A leucine sits at one end of this site on Asp/Glu racemase, and the starting design, a helical minibinder of 89 residues, gathers several side chains around it. Every structure here is a model, and each verdict on binding is a prediction drawn from that modeled interface, with nothing measured.

Target sequence: MKRRIGCLHAHYANIEYIEQAFSKVEAELLHFVDPALVYRVSSDDSFSLPDAERKVKEQIEWIAQARVDAILITCTNYVALLQDDQLAVTVPVIKIDEPFFDLVSHREGNQILLFTNPATVEGTMGRLQEYASAIGRRPDIEVRVIPDTFELFMQGNREQYKNVLAASIRELLAADQGKAISVAQLSMTEAARSVSEETGVAIGNPLDALAPYVENALFK

Starting design: MLEELIEELKELSRRVLSSKKLVTIKEYKELMKIVRALALDEDLTEETFKEVFADIGKGVLPQHARLYHKLKKYGEGVFQYRLQQRRNQ

That leucine is the target's L49, met by the binder's helix 2, the loop before it and part of helix 4. Helix 4 then runs along the target helix spanning V121 to E130 and on to the strand from D140 to V143. Each candidate is made from the incumbent, the best design so far, and compared with it. Mutations always refer to the binder.

## Candidate 1: K73

Binder K73, in helix 4, rests against the target's E130. What does K73->V do?

Prediction: Binding is about unchanged, and the starting design stays. Valine still touches E130, while binder Y81 loses contact with target V121. The lysine forms no salt bridge here, which may be why its charge is dispensable.

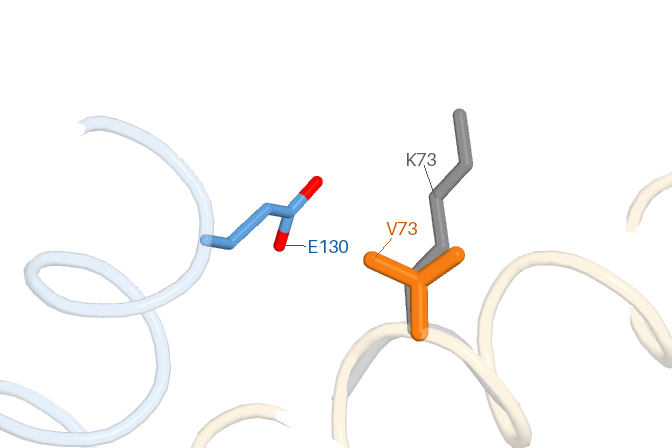
K73->V beside target E130, with the old side chain in gray, the new one in orange and target residues in blue. Here and below, any dashes link polar atoms that lie close in one sampled model; the description keeps to bonds found in a majority of the models.

## Candidate 2: Y28

In helix 2, Y28 lies against the target's L49. How does Y28->E fare?

Prediction: This is a far poorer predicted binder, with no reliable placement on the target. The likely reason is that a charged carboxylate cannot cover a leucine as an aromatic ring does, and is costly to remove from water.

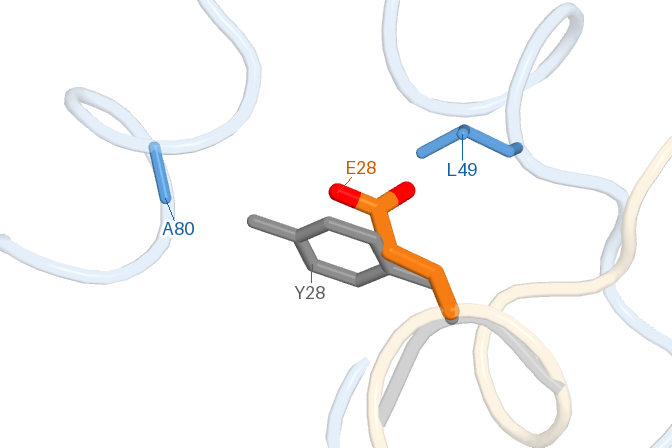
Y28->E laid onto the incumbent's pose, with target L49 and A80.

## Candidate 3: Q84

Q84, in helix 4, hydrogen bonds to target Q129 and the backbone of P139, and leans on I141. What comes of Q84->V?

Prediction: The mutation is expected to hurt. Valine only grazes Q129 and I141, and contacts with target S46, E130 and V143 vanish elsewhere. It seems too short for the gap, and its side chain cannot hydrogen bond.

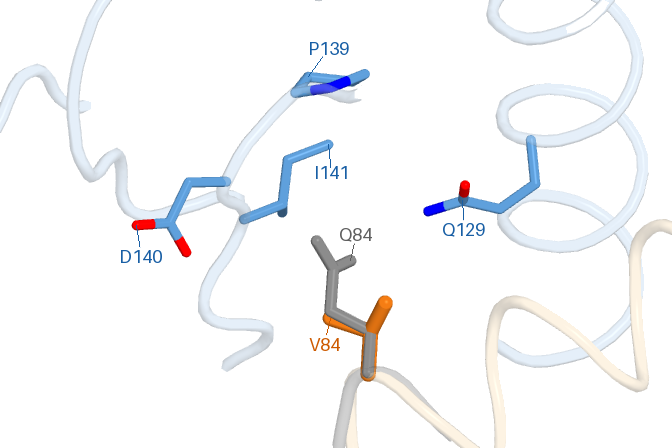
Q84->V with target Q129, P139, D140 and I141.

## Candidate 4: I25 and Y81

I25 in helix 2 nestles among target V41, F47, L49 and A52, with a backbone hydrogen bond to F47. Y81 in helix 4 covers target V121, E122 and M125. What happens with I25->L and Y81->F?

Prediction: The pair makes little difference and is not kept. Leucine preserves the isoleucine's contacts, and phenylalanine preserves the tyrosine's while adding V143. Both spots appear to accept a similar hydrophobic shape, with no evident need for the tyrosine hydroxyl.

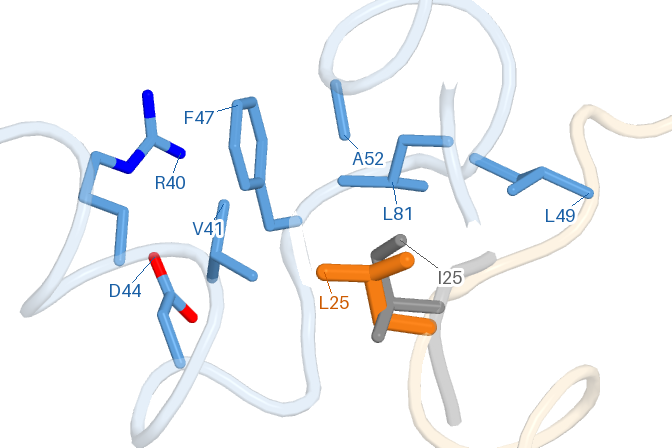
I25->L among target residues including V41, F47, L49 and A52.

## Candidate 5: M1 and I25

M1, at the binder's tip, has no lasting target contact, while I25 fills the patch around target F47 and L49. What about M1->G with I25->R?

Prediction: Together they are expected to hurt badly, and the model finds no convincing complex. I25->R is the likelier cause, since it brings a long, charged side chain into a greasy hollow, though it is not tested alone.

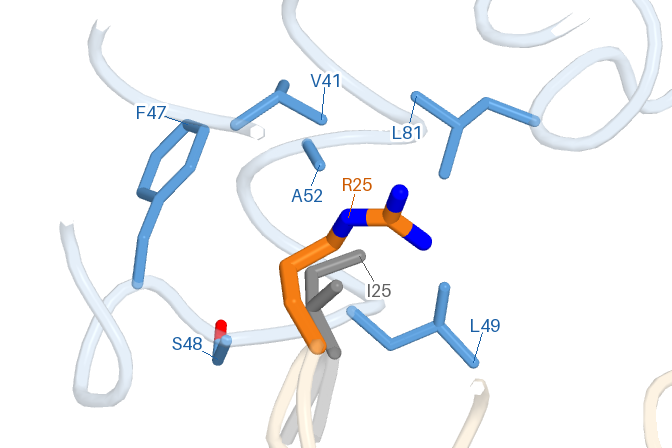
I25->R with target residues including V41, F47, L49 and A52.

## Candidate 6: R66 and Y81

R66 in helix 4 forms a salt bridge with target D85 and touches Q86, while Y81 lies over V121, E122 and M125. Where do R66->Q and Y81->M lead?

Prediction: The result is a much poorer predicted binder whose position on the target is uncertain. Glutamine gives up the positive charge, and methionine replaces a flat ring with a flexible chain. Either loss could be responsible.

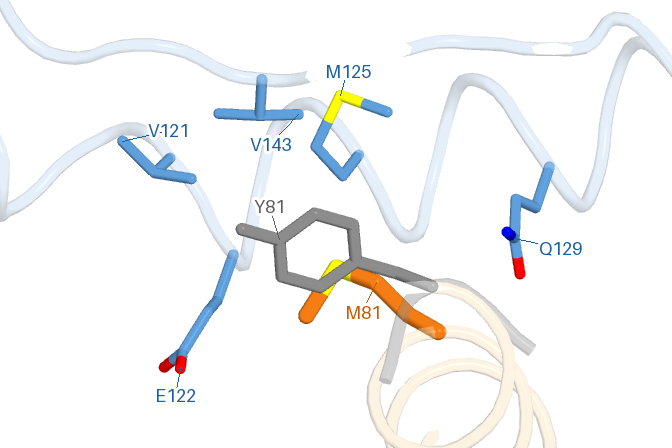
Y81->M with target V121, E122, M125, Q129 and V143.

## Candidate 7: V78

V78, in helix 4, only brushes target E122 and G126. What is the effect of V78->L?

Prediction: Expected binding stays level, so valine remains. The longer leucine settles against both residues and binder R36 gains a salt bridge with E122, but I25 loses target A52. The gains and the loss may cancel.

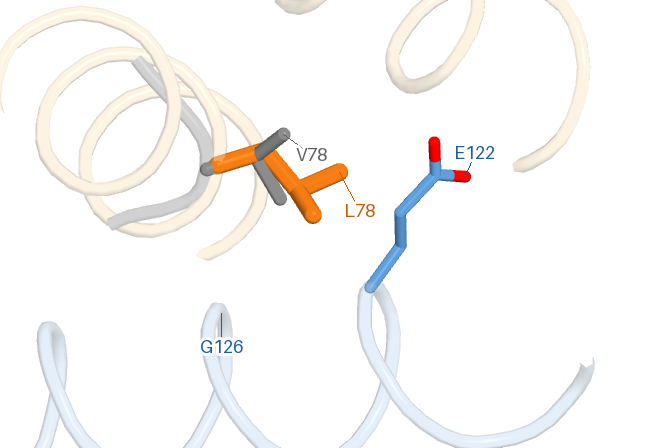
V78->L beside target E122 and G126.

## Candidate 8: R36 and N88

R36 in helix 2 hardly reaches target E122. N88, near the end of helix 4, hydrogen bonds to the backbone of target I141. How do R36->K and N88->H fare?

Prediction: This is a better predicted binder, and it becomes the incumbent with both mutations. K36 stays marginal. H88 hydrogen bonds to target N110 and D140 and rests on E142, and binder Q85 gains a hydrogen bond to the V143 backbone. The contacts point to histidine, whose ring can both pack and hydrogen bond, but the two changes are not separated.

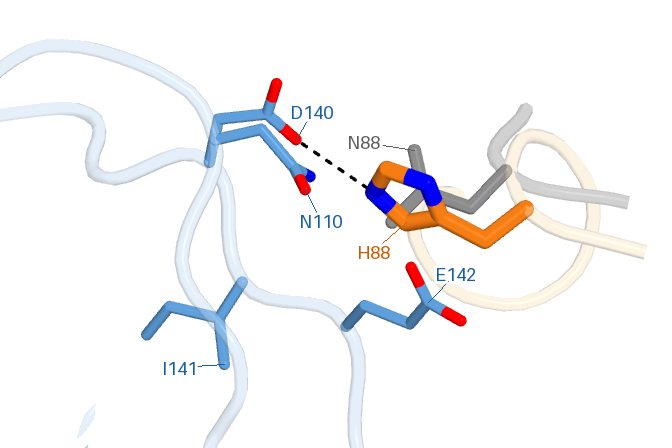
N88->H with target N110, D140, I141 and E142.

## Candidate 9: G77

G77, in helix 4, skims target M125, G126, Q129 and E130. What does G77->A bring?

Prediction: It is expected neither to help nor to hurt, and glycine stays. The methyl group meets G126, Q129 and E130, and binder Y74 engages E130. However, K73 loses E130 and Y81 loses V121 and E122, so contact seems to be redistributed without net gain.

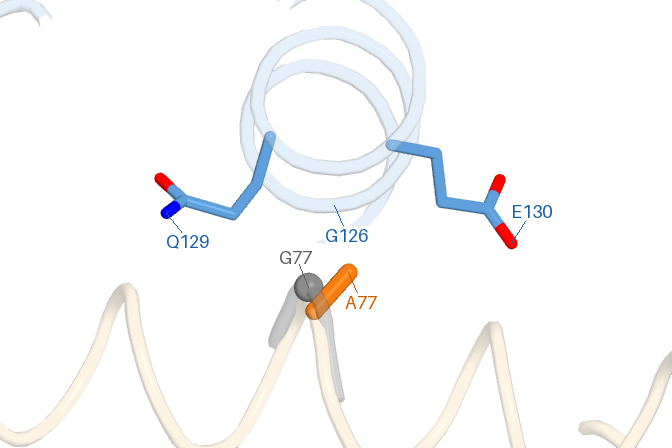
G77->A against target G126, Q129 and E130.

## Candidate 10: V78 and Y81

V78 sits just within reach of target E122 and G126, and in this incumbent Y81 covers V121, E122, M125 and V143. What follows from V78->T and Y81->R?

Prediction: The candidate is a far poorer predicted binder, lacking a dependable docked position. Both mutations add polarity to the same face of helix 4. Arginine is the stronger suspect, as it puts a charge on a largely hydrophobic patch, but threonine may contribute.

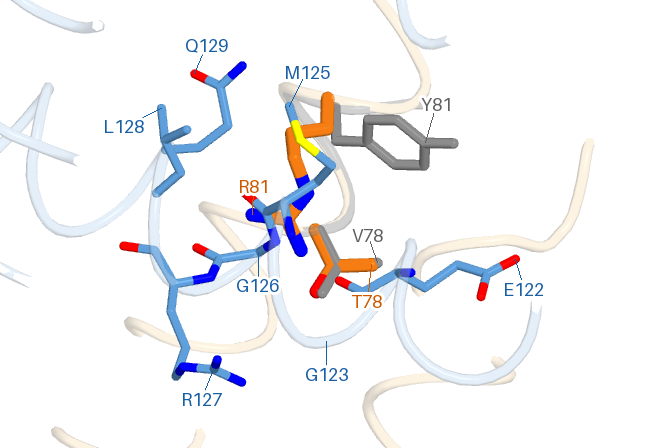
Y81->R and V78->T laid onto the incumbent's pose, with target residues including E122, M125, G126 and Q129.

## Candidate 11: R66 and R87

R66 now touches target Q83 while pairing with D85, and R87, late in helix 4, grazes target D140. What do R66->E and R87->L do?

Prediction: They are expected to hurt. E66 hydrogen bonds to Q83 but has no salt bridge with D85, and L87 makes no steady contact. Binder Q84 trades packing on I141 for a hydrogen bond to Q129, and K36 meets E122. Both mutations remove a positive charge near an aspartate, which plausibly explains the decline.

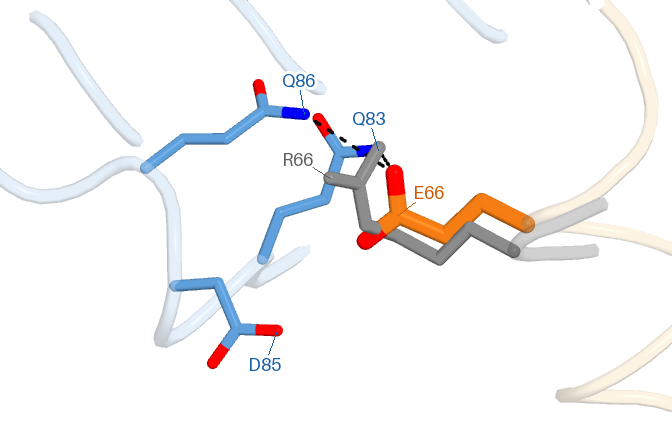
R66->E with target Q83, D85 and Q86.

## Candidate 12: R66 and Q84

R66 pairs with target D85 and touches Q83. Q84 hydrogen bonds to the backbone of target P139 and I141 and lies against D140 and I141. How about R66->D with Q84->K?

Prediction: A large loss of binding is expected, and no trustworthy complex emerges. Aspartate would place a negative charge near D85, and lysine cannot both donate and accept hydrogen bonds as an amide does. The blame cannot be divided between them.

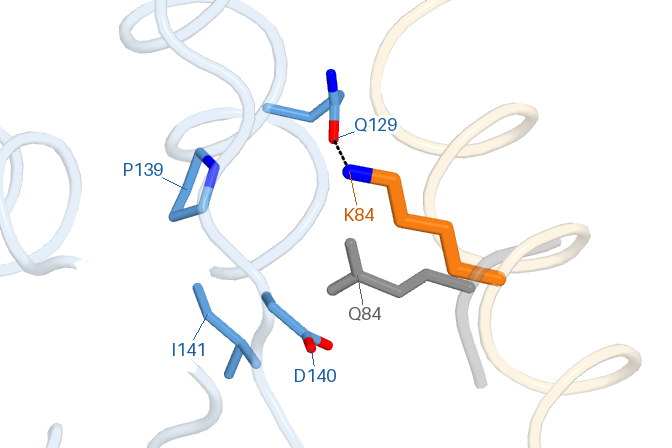
Q84->K with target Q129, P139, D140 and I141.

## Candidate 13: V78

V78 still makes only glancing contact with target E122 and G126. What does V78->L do in the design carrying K36 and H88?

Prediction: Again the expected binding hardly moves, and the mutation is dropped. Leucine reaches both residues, and binder K36 forms a salt bridge with E122. The added contacts bring no clear benefit, perhaps because this acidic side chain is already well served by water.

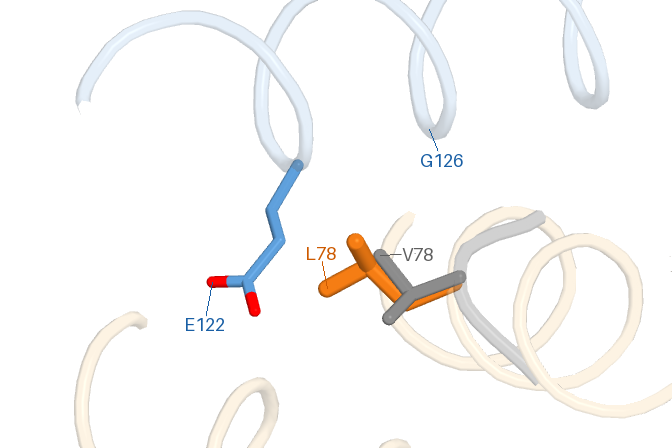
V78->L next to target E122 and G126.

## Candidate 14: Y74

Y74, in helix 4, lightly touches target G123 and E130. What happens with Y74->R?

Prediction: The mutation is expected to hurt severely, leaving the binder without a credible placement. The tyrosine's faint contacts do not explain so large an effect.

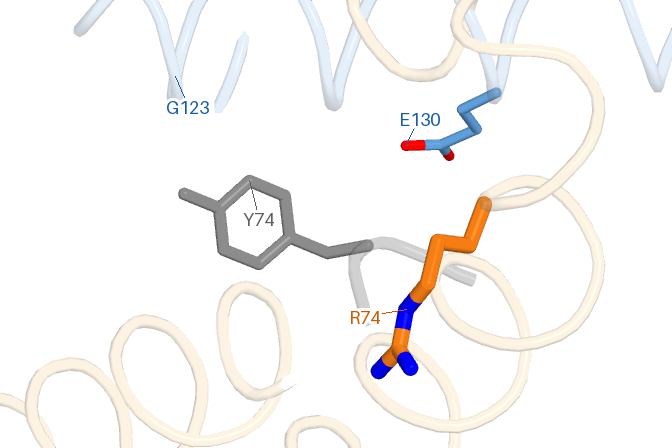
Y74->R laid onto the incumbent's pose, with target G123 and E130.

## Candidate 15: K73 and Q80

Along helix 4, K73 rests on target E130 and Q80 on target Q129. What comes of K73->R and Q80->E?

Prediction: The pair is expected to help, and both mutations enter the new incumbent. R73 forms a salt bridge with E130, while E80 keeps Q129 and forms another with target R138. Binder Y74 and V78 settle onto G126, though Q84 loses its packing on D140 and I141. Matching charges probably drive the gain, but neither mutation is isolated.

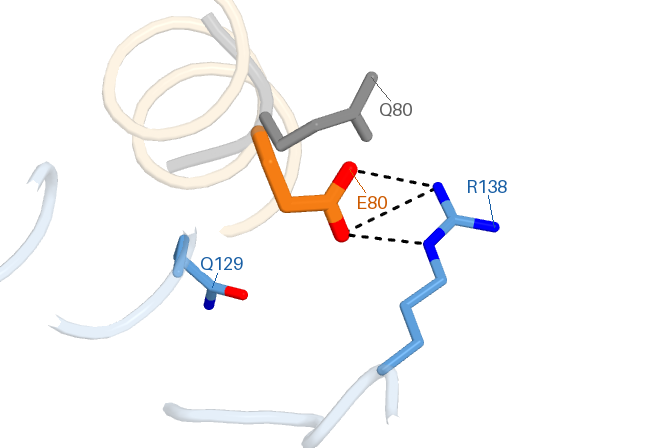
Q80->E with target Q129 and R138.

## Candidate 16: K20 and H69

Neither K20, in a loop, nor H69, in helix 4, has a consistent target contact. What is the effect of K20->E and H69->K?

Prediction: This is an equally good predicted binder, and the incumbent stands. The new side chains also stay clear of the target, which likely explains the tie. The salt bridge between binder R73 and target E130 drops out without evident cost, so that pairing may be loose.

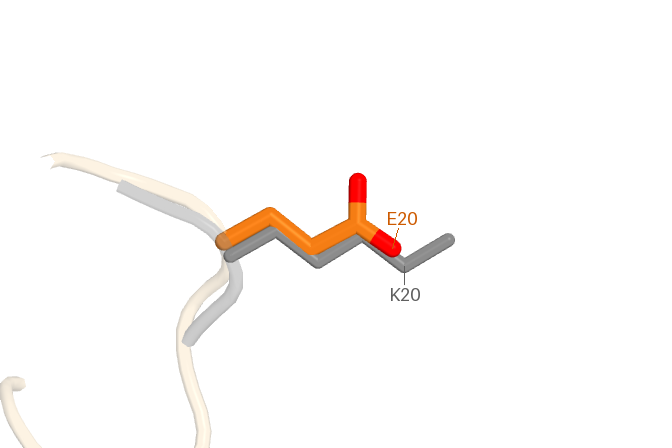
K20->E, with no target residue close enough to be drawn.

## Candidate 17: Y74

With R73 and E80 in place, Y74 lies against target G126 and R127. How does Y74->R fare here?

Prediction: It gives a better predicted binder and takes over as incumbent. Arginine keeps both contacts and adds a salt bridge with E130, while binder V78 slips off G126. The same mutation was strongly disfavored in candidate 14, which lacked only R73 and E80. Those changes may seat the helix so that arginine can reach E130, though the contacts do not fully explain the reversal.

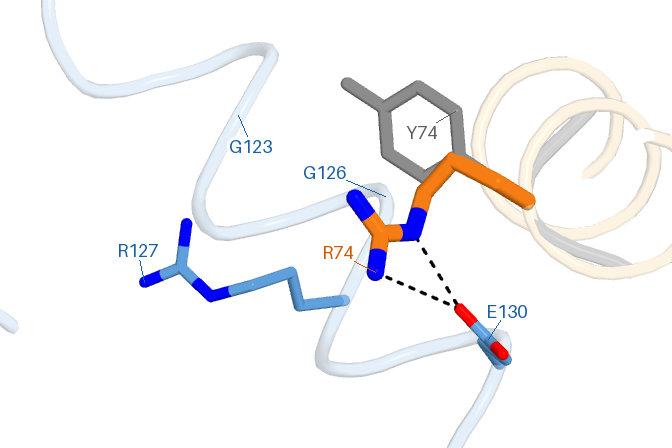
Y74->R with target G123, G126, R127 and E130.

## Candidate 18: G77 and H88

G77 passes close to target M125, G126, Q129 and E130. H88 hydrogen bonds to target N110 and D140 and rests on E142. What do G77->A and H88->R do?

Prediction: The candidate is a poorer predicted binder and is set aside. A77 meets Q129 and E130. R88 keeps E142, pairs with D140 and bonds to the I141 backbone, but gives up N110. Binder R74, E80 and Y81 lose packing on R127, R138 and V121, respectively. Alanine alone was neutral earlier, which casts suspicion on arginine, but the surroundings have since changed.

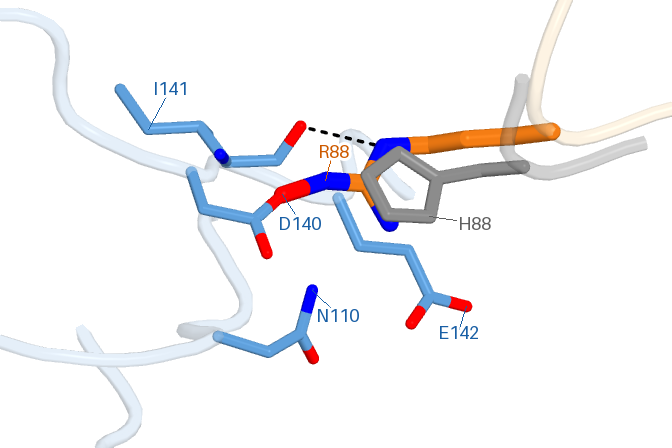
H88->R with target N110, D140, I141 and E142.

## The final design

The best design is candidate 17, which carries R36->K, K73->R, Y74->R, Q80->E and N88->H. It is a far better predicted binder than the start, with a confidently modeled interface.

Final sequence: MLEELIEELKELSRRVLSSKKLVTIKEYKELMKIVKALALDEDLTEETFKEVFADIGKGVLPQHARLYHKLKRRGEGVFEYRLQQRRHQ

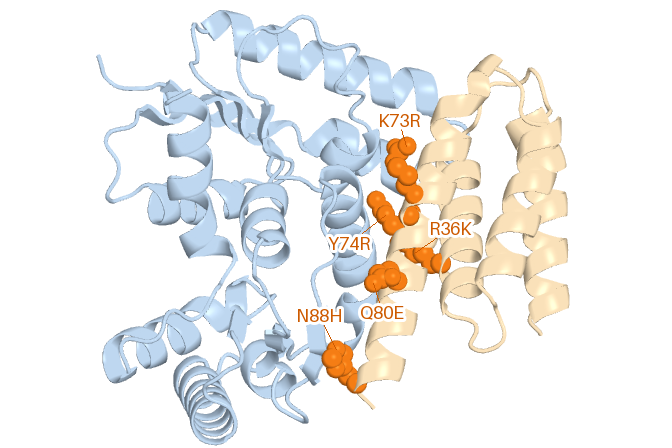
The whole final complex, with the target in pale blue, the binder in pale orange and the side chains that differ from the start as orange spheres.

## What this target wants

The predictions favor hydrophobic cover around target L49, with isoleucine or leucine at binder position 25 and tyrosine retained at 28. Binder V23 and I25 add backbone hydrogen bonds there. At position 81, over target V121, M125 and V143, they favor an aromatic ring. Every candidate that puts a charge at 25, 28 or 81 fares much worse, although only Y28->E is tested alone.

Elsewhere they favor matched polar partners: arginine at 66 for target D85, arginine at 73 for E130 and glutamate at 80 for R138. Arginine at 74 also suits E130, but is favored only with R73 and E80 present. At the target's strand, the preference is for glutamine at 84 to bond with the backbone and histidine at 88 to reach N110 and D140.

The models argue against shortening Q84 to valine and, less cleanly because other mutations came along, against removing the positive charge at 66. Extra bulk at 77 or 78 adds contacts without improving predicted binding.